# Editing a nanobody against a FimD/PapC C-terminal domain

The target is a FimD/PapC C-terminal domain-containing protein from Enterobacter asburiae.

Target sequence: MLVTLKRPNCLPVPFGAIATSSDPVMSGIVDETGTVYLAGIGETAQISVKWGNGTGQQCRASITQQSANQTESPNGIRSVSELCQQD

Starting nanobody, numbered sequentially along the chain: QVQLQESGGGLVQAGGSLRLSCAASGNVLRYLASGWYRQAPGKEREFVAGITWSGVTNYADSVKGRFTISRDNAKNTVYLQMNSLKPEDTAVYYCAVDVVTVTRPGDFYLYWGQGTQVTVSS

The predicted pose of the binder on its target:
């Protein structure tokens, strides 16, 4: 699955942030467009994103069944856009 | 599958320089992004510098102007040139590489090196 991560107020998740899913646990590097590839995650997932040690340097996103239905590329790779929030 | 070999760490006096290397080996179809991360004692790992396959770079504010990330695609090696080192740069430095492997289906994996210690004395 290809996940595009957005912060509130149109702020991007910084290039270099590490996104980590739960169940299965998969990780990737967020690229310069705010996008990360996470293999093997399903229609629902929790994603923890960190790029530093401060409270403003991490966020969390949730993939829900509703968000998972938004976009699919012709290649069969599912693509979603999710809000990544602190706390 | 994919192994990363980090080198170039060590002990250096403040104001000195080091160059870290991270060589990747294994079955990689394409590289997506690479980066250097560091972990100081008692802290969580933090981003230092990243580079995409197209050459776009990013740096943590604390290292801008002092550190330079680069990549030699022919050698599958990522470098971190560290200049004007400070005691607060002391940490274990990890190379991370996000890749597409030959294993099906659609395998995107993040690989980490073992870490190399950088110690900057005052």
């Amino acid at each position: 699955m290809l996940v595009t991560l957005k912060r509130p107020n149109c702020l991007p998740v910084p290039f270099g942030a590490i996104a980590t899913s739960s169940d299965p646990v998969m990780s990737g590097i967020v690229d310069e467009t705010g996008t990360v590839y996470l293999a093997g995650i399903g229609e629902t997932a929790q994603i923890s994103v960190k790029w530093g040690n401060g409270t403003g340097q991490q966020c969390r996103a949730s993939i829900t069944q509703q968000s998972a239905n938004q976009t699919e590329s012709p290649n069969g790779i599912r693509s979603v856009s999710e809000l990544c929030q602190q706390d | 599958q994919v192994q990363l070999q980090e080198s170039g760490g060590g002990l250096v006096q403040a104001g000195g320089s080091l160059r870290l290397s991270c060589a990747a080996s294994g079955n990689v179809l394409r590289y997506l992004a690479s980066g250097w991360y560091r972990q100081a004692p008692g802290k969580e790992r933090e981003f230092v510098a990243g580079i995409t396959w197209s050459g776009v770079t990013n740096y943590a504010d604390s290292v801008k102007g002092r550190f330079t990330i680069s990549r030699d695609n022919a050698k599958n090696t990522v470098y971190l040139q560290m200049n004007s080192l400070k005691p607060e740069d002391t940490a274990v430095y990890y190379c991370a590489v996000d890749v597409v492997t030959v294993t099906r289906p659609g395998d995107f994996y993040l690989y980490w090196g073992q870490g190399t210690q950088v110690t900057v004395s005052s």

Every structure and binding outcome here is a computational prediction, not a measurement.

## Round 1: G50L, T52S, F108Y

In the binder's CDR2, Gly50 grazes target Phe15 and Thr52 packs against it, while Phe108 in CDR3 rests on target Tyr37. With these edits, the target is predicted to find the binder a looser partner than the parent, the best design so far. No reliable pose emerges. Leucine may crowd a space that glycine leaves open.

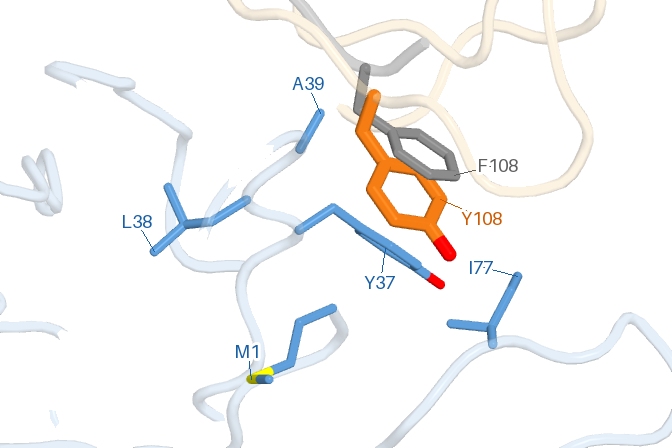
F108Y near target Tyr37, Leu38 and Ala39, with the old side chain gray, the new one orange and target residues blue. These views use one predicted model apiece and draw its polar contacts as dashes; the text counts only contacts that most of the models share.

## Round 2: G50S, T57L

The binder's Gly50 and Thr57, both in CDR2, only brush target Phe15. The predicted outcome is a loss of affinity. The complex again cannot be placed with confidence, so no contacts explain the result, although both losing variants so far add a side chain at position 50.

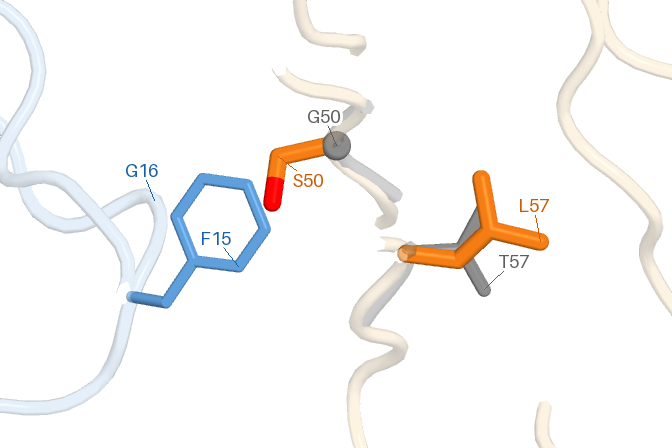
G50S and T57L beside target Phe15 and Gly16.

## Round 3: N58S, F108L, Y109F

Binder Asn58 in CDR2 packs on target Phe15 and hydrogen-bonds to its backbone. In CDR3, Phe108 meets target Tyr37 and Tyr109 meets target Met26. In a word, the prediction is worse. Ser58 and Leu108 still pack, but the hydrogen bond disappears and Phe109 finds no steady partner. Either loss could contribute.

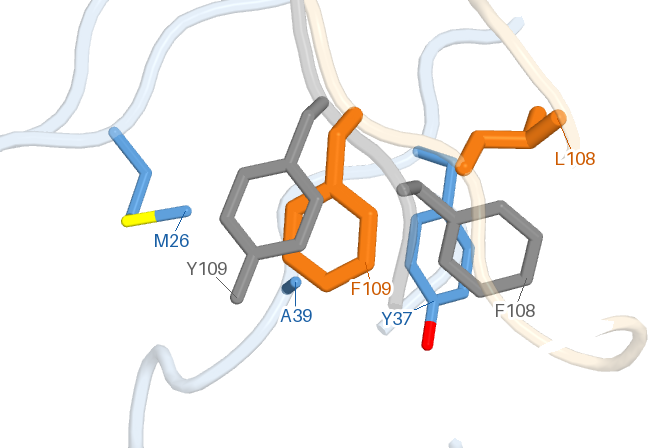
F108L and Y109F with target Met26, Tyr37 and Ala39.

## Round 4: A33H, V56A, T57V

Binder Ala33 in CDR1 lies against target Ile29, Val56 in CDR2 lies against target Glu32, and Thr57 skims target Phe15. Following these edits, predicted binding is reduced, and the pose is uncertain. A polar histidine ring may fit poorly beside Ile29, while alanine offers Glu32 less surface than valine.

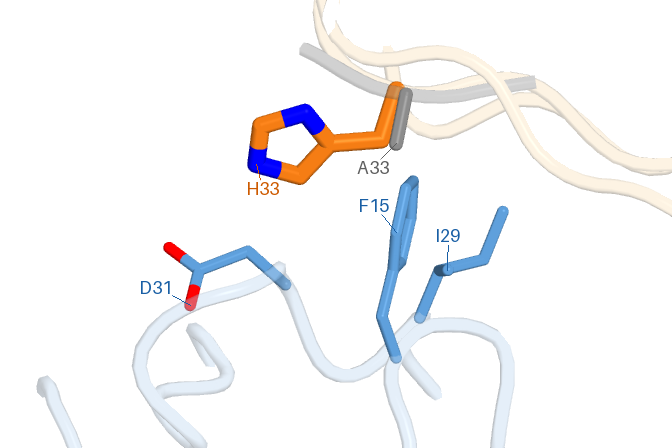
A33H among target Phe15, Ile29 and Asp31.

## Round 5: A96I, D98N, F108W

In the binder's CDR3, Ala96 hardly reaches target Ile29, Asp98 packs on Ile29 and hydrogen-bonds to its backbone, and Phe108 contacts target Tyr37. This variant is expected to be less able to bind. Ile96 now packs on Ile29, and Asn98 and Trp108 preserve the old contacts. Binder Val56 gains target Phe15, while the binder's framework Tyr37 stops packing on target Gly16. These shifts do not clearly explain the decline.

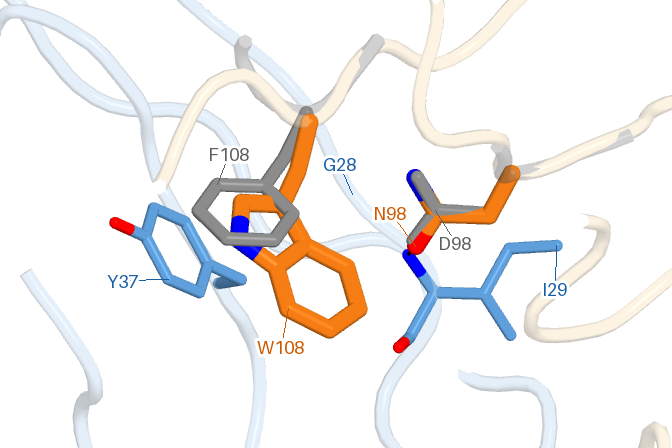
F108W and D98N with target Gly28, Ile29 and Tyr37.

## Round 6: L32Y, G35F, F108L

In the binder's CDR1, Leu32 grazes target Tyr37 and Gly35 grazes target Ile29. Binder Phe108 packs on that same Tyr37. With these edits, the target is predicted to meet a much looser partner, and no dependable pose forms. Leu108 allowed a pose in round 3, so suspicion falls on the two new rings, which may lack room.

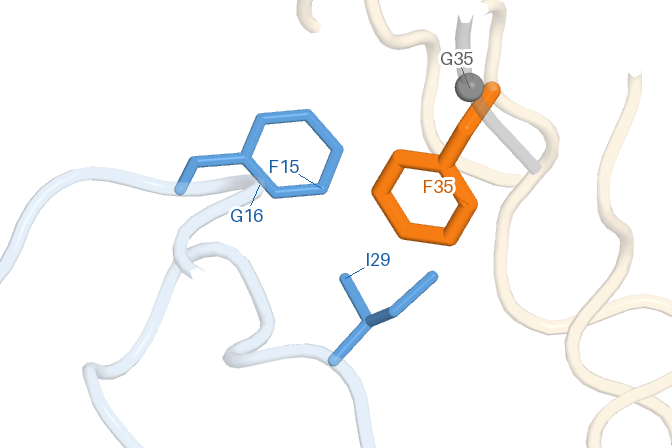
G35F near target Phe15, Gly16 and Ile29.

## Round 7: L32F, T52Y, F108H

Binder Leu32 lightly touches target Tyr37, Phe108 packs against it, and Thr52 sits on target Phe15. The predicted outcome is a large loss of affinity. Without a credible pose the cause stays open, but this is another steep decline with a ring at position 32, and tyrosine adds considerable bulk at 52.

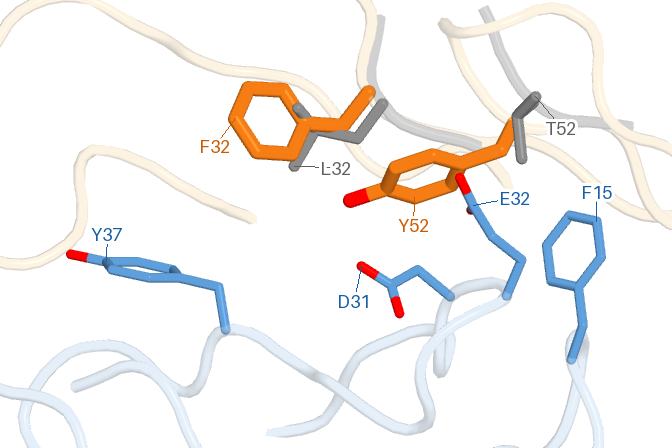
T52Y and L32F with target Phe15, Asp31, Glu32 and Tyr37.

## Round 8: G50N, I51D

Binder Gly50 and Ile51, neighbours in CDR2, make only marginal contact with target Phe15. The prediction, in brief, is far worse, with no settled pose. Residue 51 usually points into a nanobody's core, where a charge could unsettle the loop. Leucine, serine and asparagine at 50 have now all accompanied declines, so the starting design remains the parent.

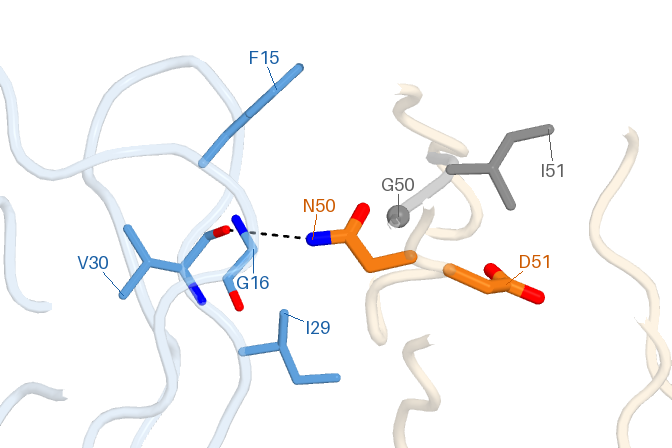
G50N and I51D near target Phe15, Gly16, Ile29 and Val30.

## Round 9: A33V, D98M, F108Y

Binder Ala33 and Asp98 both pack on target Ile29, with Asp98 also hydrogen-bonding to its backbone. Phe108 lies on target Tyr37. Following these edits, predicted binding is enhanced, and all three pass into the new parent.

Val33 spans target Phe15 and Ile29, Met98 covers target Gly28 and Ile29, and Tyr108 stays on Tyr37. Binder Asp107 now hydrogen-bonds to that tyrosine and packs on it and on target Ala39. The costs are the hydrogen bond from position 98, a backbone bond between binder Phe47 and target Trp51, and binder Leu110's contact with target Ile18. Wider nonpolar coverage around Ile29 plausibly outweighs them, though no single edit can take the credit.

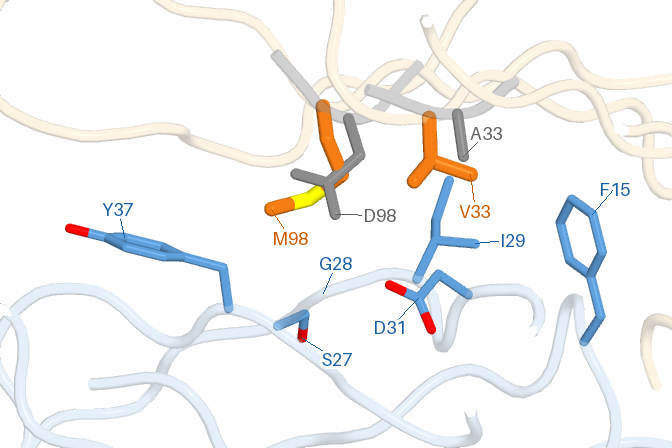
D98M and A33V with target Phe15, Gly28, Ile29 and Tyr37.

## Round 10: V56I, N58K, M98L

Binder Val56 contacts target Glu32, Asn58 hydrogen-bonds to the backbone of target Phe15, and Met98 covers target Gly28 and Ile29. This variant is expected to be far less able to bind. Ile56 keeps its contact, but Lys58 packs without the hydrogen bond, Leu98 only skims target Ile29 and Tyr37, and binder Asp107 leaves target Ala39. Branched leucine may be unable to lie along the strand as flexible methionine does.

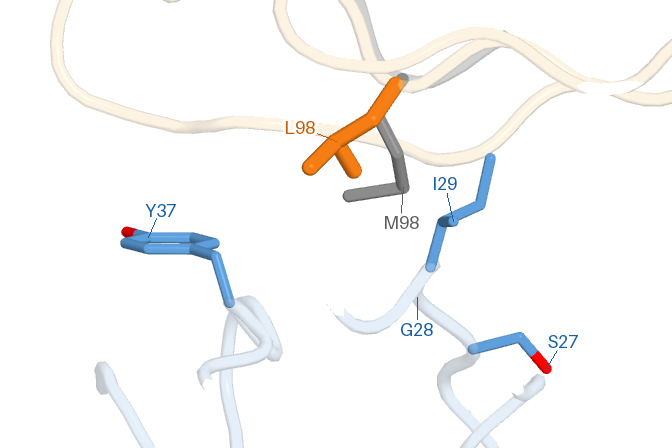
M98L beside target Ser27, Gly28, Ile29 and Tyr37.

## Round 11: S54R, V56I

In the binder's CDR2, Ser54 has no steady partner and Val56 packs on target Glu32. With this pair, the target is predicted to gain a tighter partner, and both edits join the parent. Arg54 forms a salt bridge with Glu32 while Ile56 packs against it. The long, positive side chain suits this acidic loop residue and is the likelier contributor, although it is not tested alone.

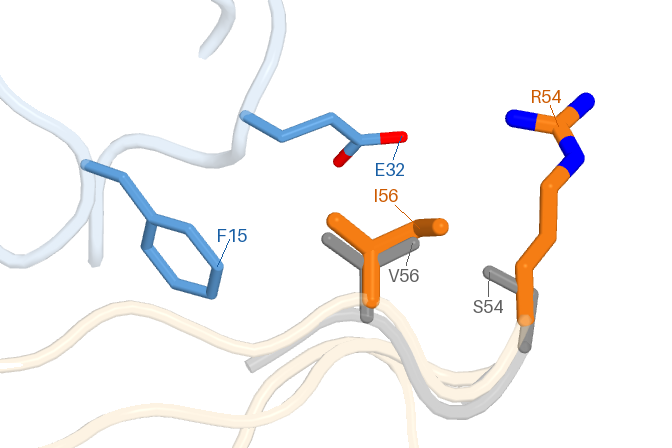
V56I and S54R with target Phe15 and Glu32.

## Round 12: V33A, R54N, N58T

Binder Val33 spans target Phe15 and Ile29, Arg54 pairs with target Glu32, and Asn58 bonds to the Phe15 backbone. The predicted outcome is a steep loss of affinity. Ala33 hardly reaches Ile29, Asn54 makes no lasting contact, and Thr58 retains only packing. Giving up nonpolar contact, a salt bridge and a hydrogen bond together probably accounts for the size of the drop.

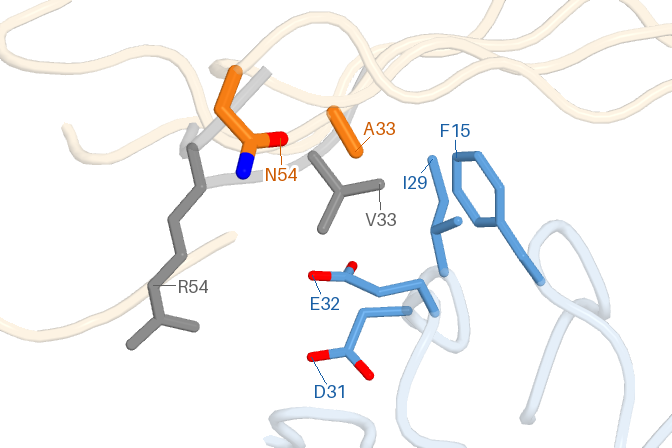
V33A and R54N with target Phe15, Ile29, Asp31 and Glu32.

## Round 13: G35F, V97R

Binder Gly35 in CDR1 and Val97 in CDR3 each brush target Ile29. The computed verdict is much worse, and the pose cannot be trusted. Phe35 features in a large decline, as in round 6, which suggests too little room for a ring. Arginine may also bring charge into a nonpolar setting.

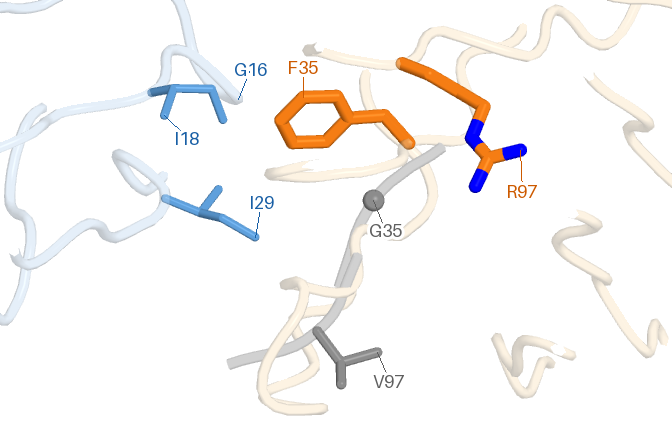
G35F and V97R near target Gly16, Ile18 and Ile29.

## Round 14: I56T, D107E, Y109E

Binder Ile56 packs on target Glu32. Asp107 hydrogen-bonds to target Tyr37 and packs on it and Ala39, while Tyr109 covers target Met26 and Ala39. Following these edits, modelled binding is reduced. Thr56 holds Glu32, joined by binder Thr52, but Glu107 only grazes Tyr37 and Glu109 has no stable contact. A carboxylate is probably a poor replacement for a ring on this nonpolar patch.

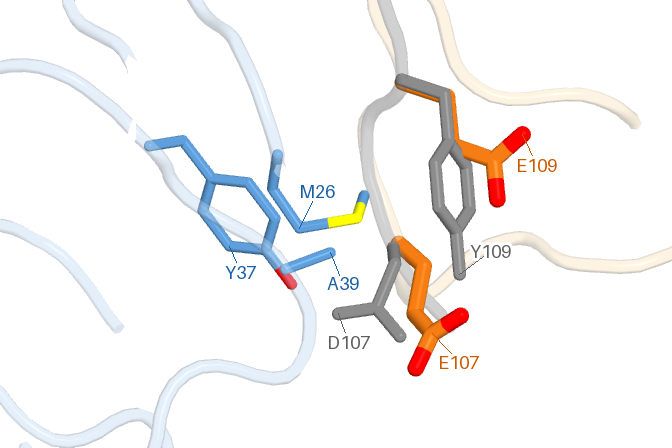
D107E and Y109E with target Met26, Tyr37 and Ala39.

## Round 15: V33I, N58K, M98L

Binder Val33 touches target Phe15 and Ile29, Asn58 bonds to the Phe15 backbone, and Met98 lies over target Gly28 and Ile29. This variant is predicted to be less able to bind. Ile33 extends to target Asp31, but Lys58 again lacks the hydrogen bond and Leu98 only brushes target Ser27, Gly28 and Tyr37. N58K and M98L have appeared together in two declines, so their effects cannot be separated.

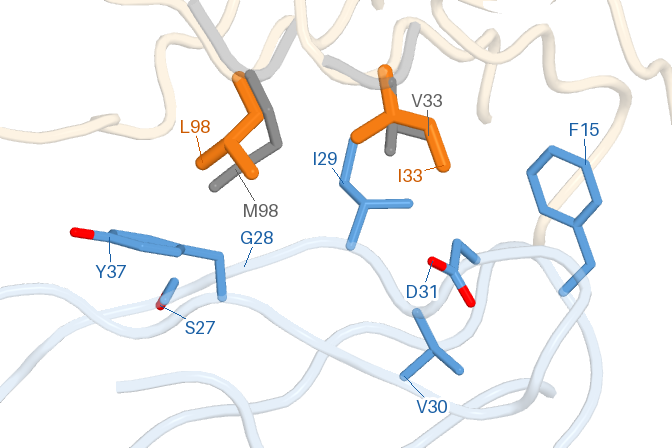
V33I and M98L with target Phe15, Gly28, Ile29, Asp31 and Tyr37.

## Round 16: T52S, P105S, D107E

Binder Thr52 packs on target Phe15, Pro105 in CDR3 has no steady contact, and Asp107 engages target Tyr37 and Ala39. With these edits, the target is expected to find a tighter partner, and all three enter the parent.

Ser52 hydrogen-bonds to target Glu32, Ser105 stays free of the target, and Glu107 keeps the aspartate's hydrogen bond and packing. The binder's framework Glu44 loses a backbone bond to target Asn53. The added bond to Glu32 may explain the gain, as may a more flexible CDR3. T52S and D107E each appeared earlier in a losing variant, which shows how companion edits can obscure an edit's effect.

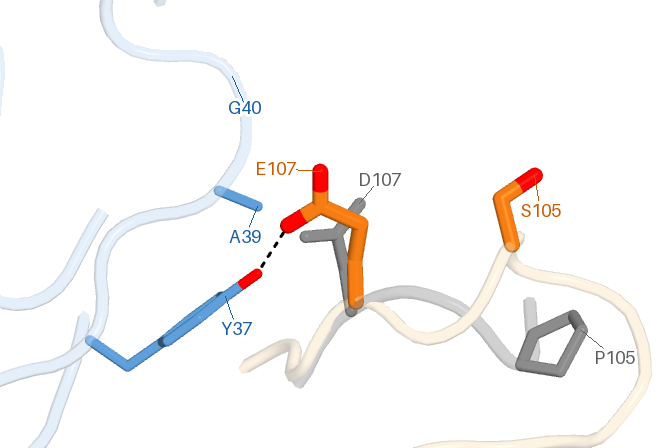
D107E and P105S near target Tyr37, Ala39 and Gly40.

## Round 17: L29S, N58G, T101L

Binder Leu29 in CDR1 and Thr101 in CDR3 have no steady target contacts, whereas Asn58 packs on and bonds to target Phe15. The predicted outcome is essentially no change in affinity, so the parent stays. Ser29 and Leu101 remain unengaged, and Gly58 barely reaches Phe15. Binder Phe47 now packs on Phe15, perhaps compensating, while Leu110 loses target Gly28.

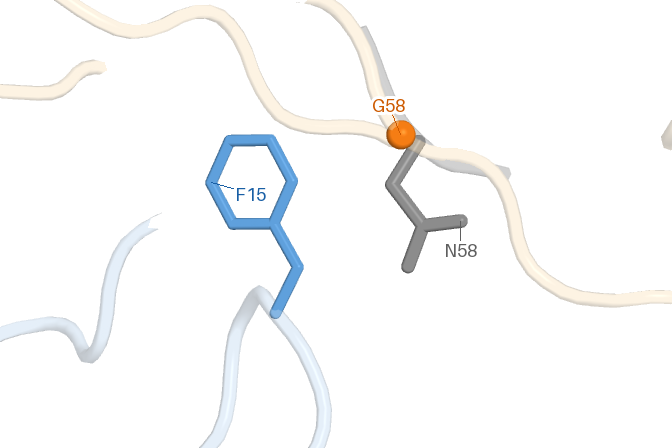
N58G beside target Phe15.

## Round 18: W53K, N58G, V99A

Binder Trp53 in CDR2 and Val99 in CDR3 lack steady partners, and Asn58 again holds target Phe15. In a word, the prediction is neutral, and the parent is kept. Lys53 and Ala99 make no lasting contacts, and Gly58 only grazes Phe15. Binder Arg54 loses its salt bridge, but binder Phe47 gains Phe15 and binder Tyr37 packs on target Gly16. Both the bridge and the Asn58 bond therefore seem dispensable when other packing compensates.

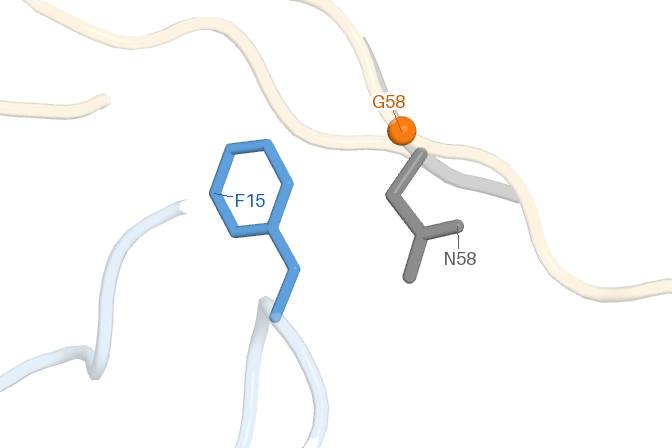
N58G next to target Phe15.

## The final design

The best design is the parent from round 16, carrying A33V, T52S, S54R, V56I, D98M, P105S, D107E and F108Y. It is predicted to bind far better than the start, with moderate confidence in the modelled interface.

Final sequence: QVQLQESGGGLVQAGGSLRLSCAASGNVLRYLVSGWYRQAPGKEREFVAGISWRGITNYADSVKGRFTISRDNAKNTVYLQMNSLKPEDTAVYYCAVMVVTVTRSGEYYLYWGQGTQVTVSS

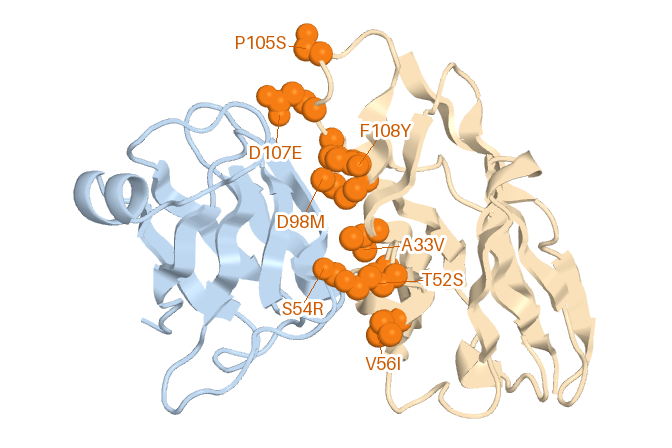
The whole final complex, with the target pale blue, the binder pale orange and side chains that differ from the start as orange spheres.

## What this target wants from a binder

The predictions favor nonpolar coverage of target Phe15 and the strand from Met26 to Ile29, supplied by a compact valine at binder position 33, a flexible methionine at 98, Tyr109 and Leu110. Target Tyr37 is best served by a ring at 108 and an acidic hydrogen-bond partner at 107. Around target Glu32, the favored arrangement is a small hydroxyl at 52, a positive charge at 54 and aliphatic packing at 56.

The binder's framework also carries the interface: Tyr37 bonds to the backbone of target Gly16, Phe47 packs on Gly16, Tyr37 and Trp112 meet target Ile18, and Glu44 pairs with target Lys50. Position 58 accommodates asparagine or glycine.

The predictions disfavor variants with side chains at 35 or 50, rings at 32, 33 or 52, charges at 51 or 97, leucine at 98 together with lysine at 58, or a replacement for Tyr109. Because edits always came in groups, these cautions about single positions remain inferences.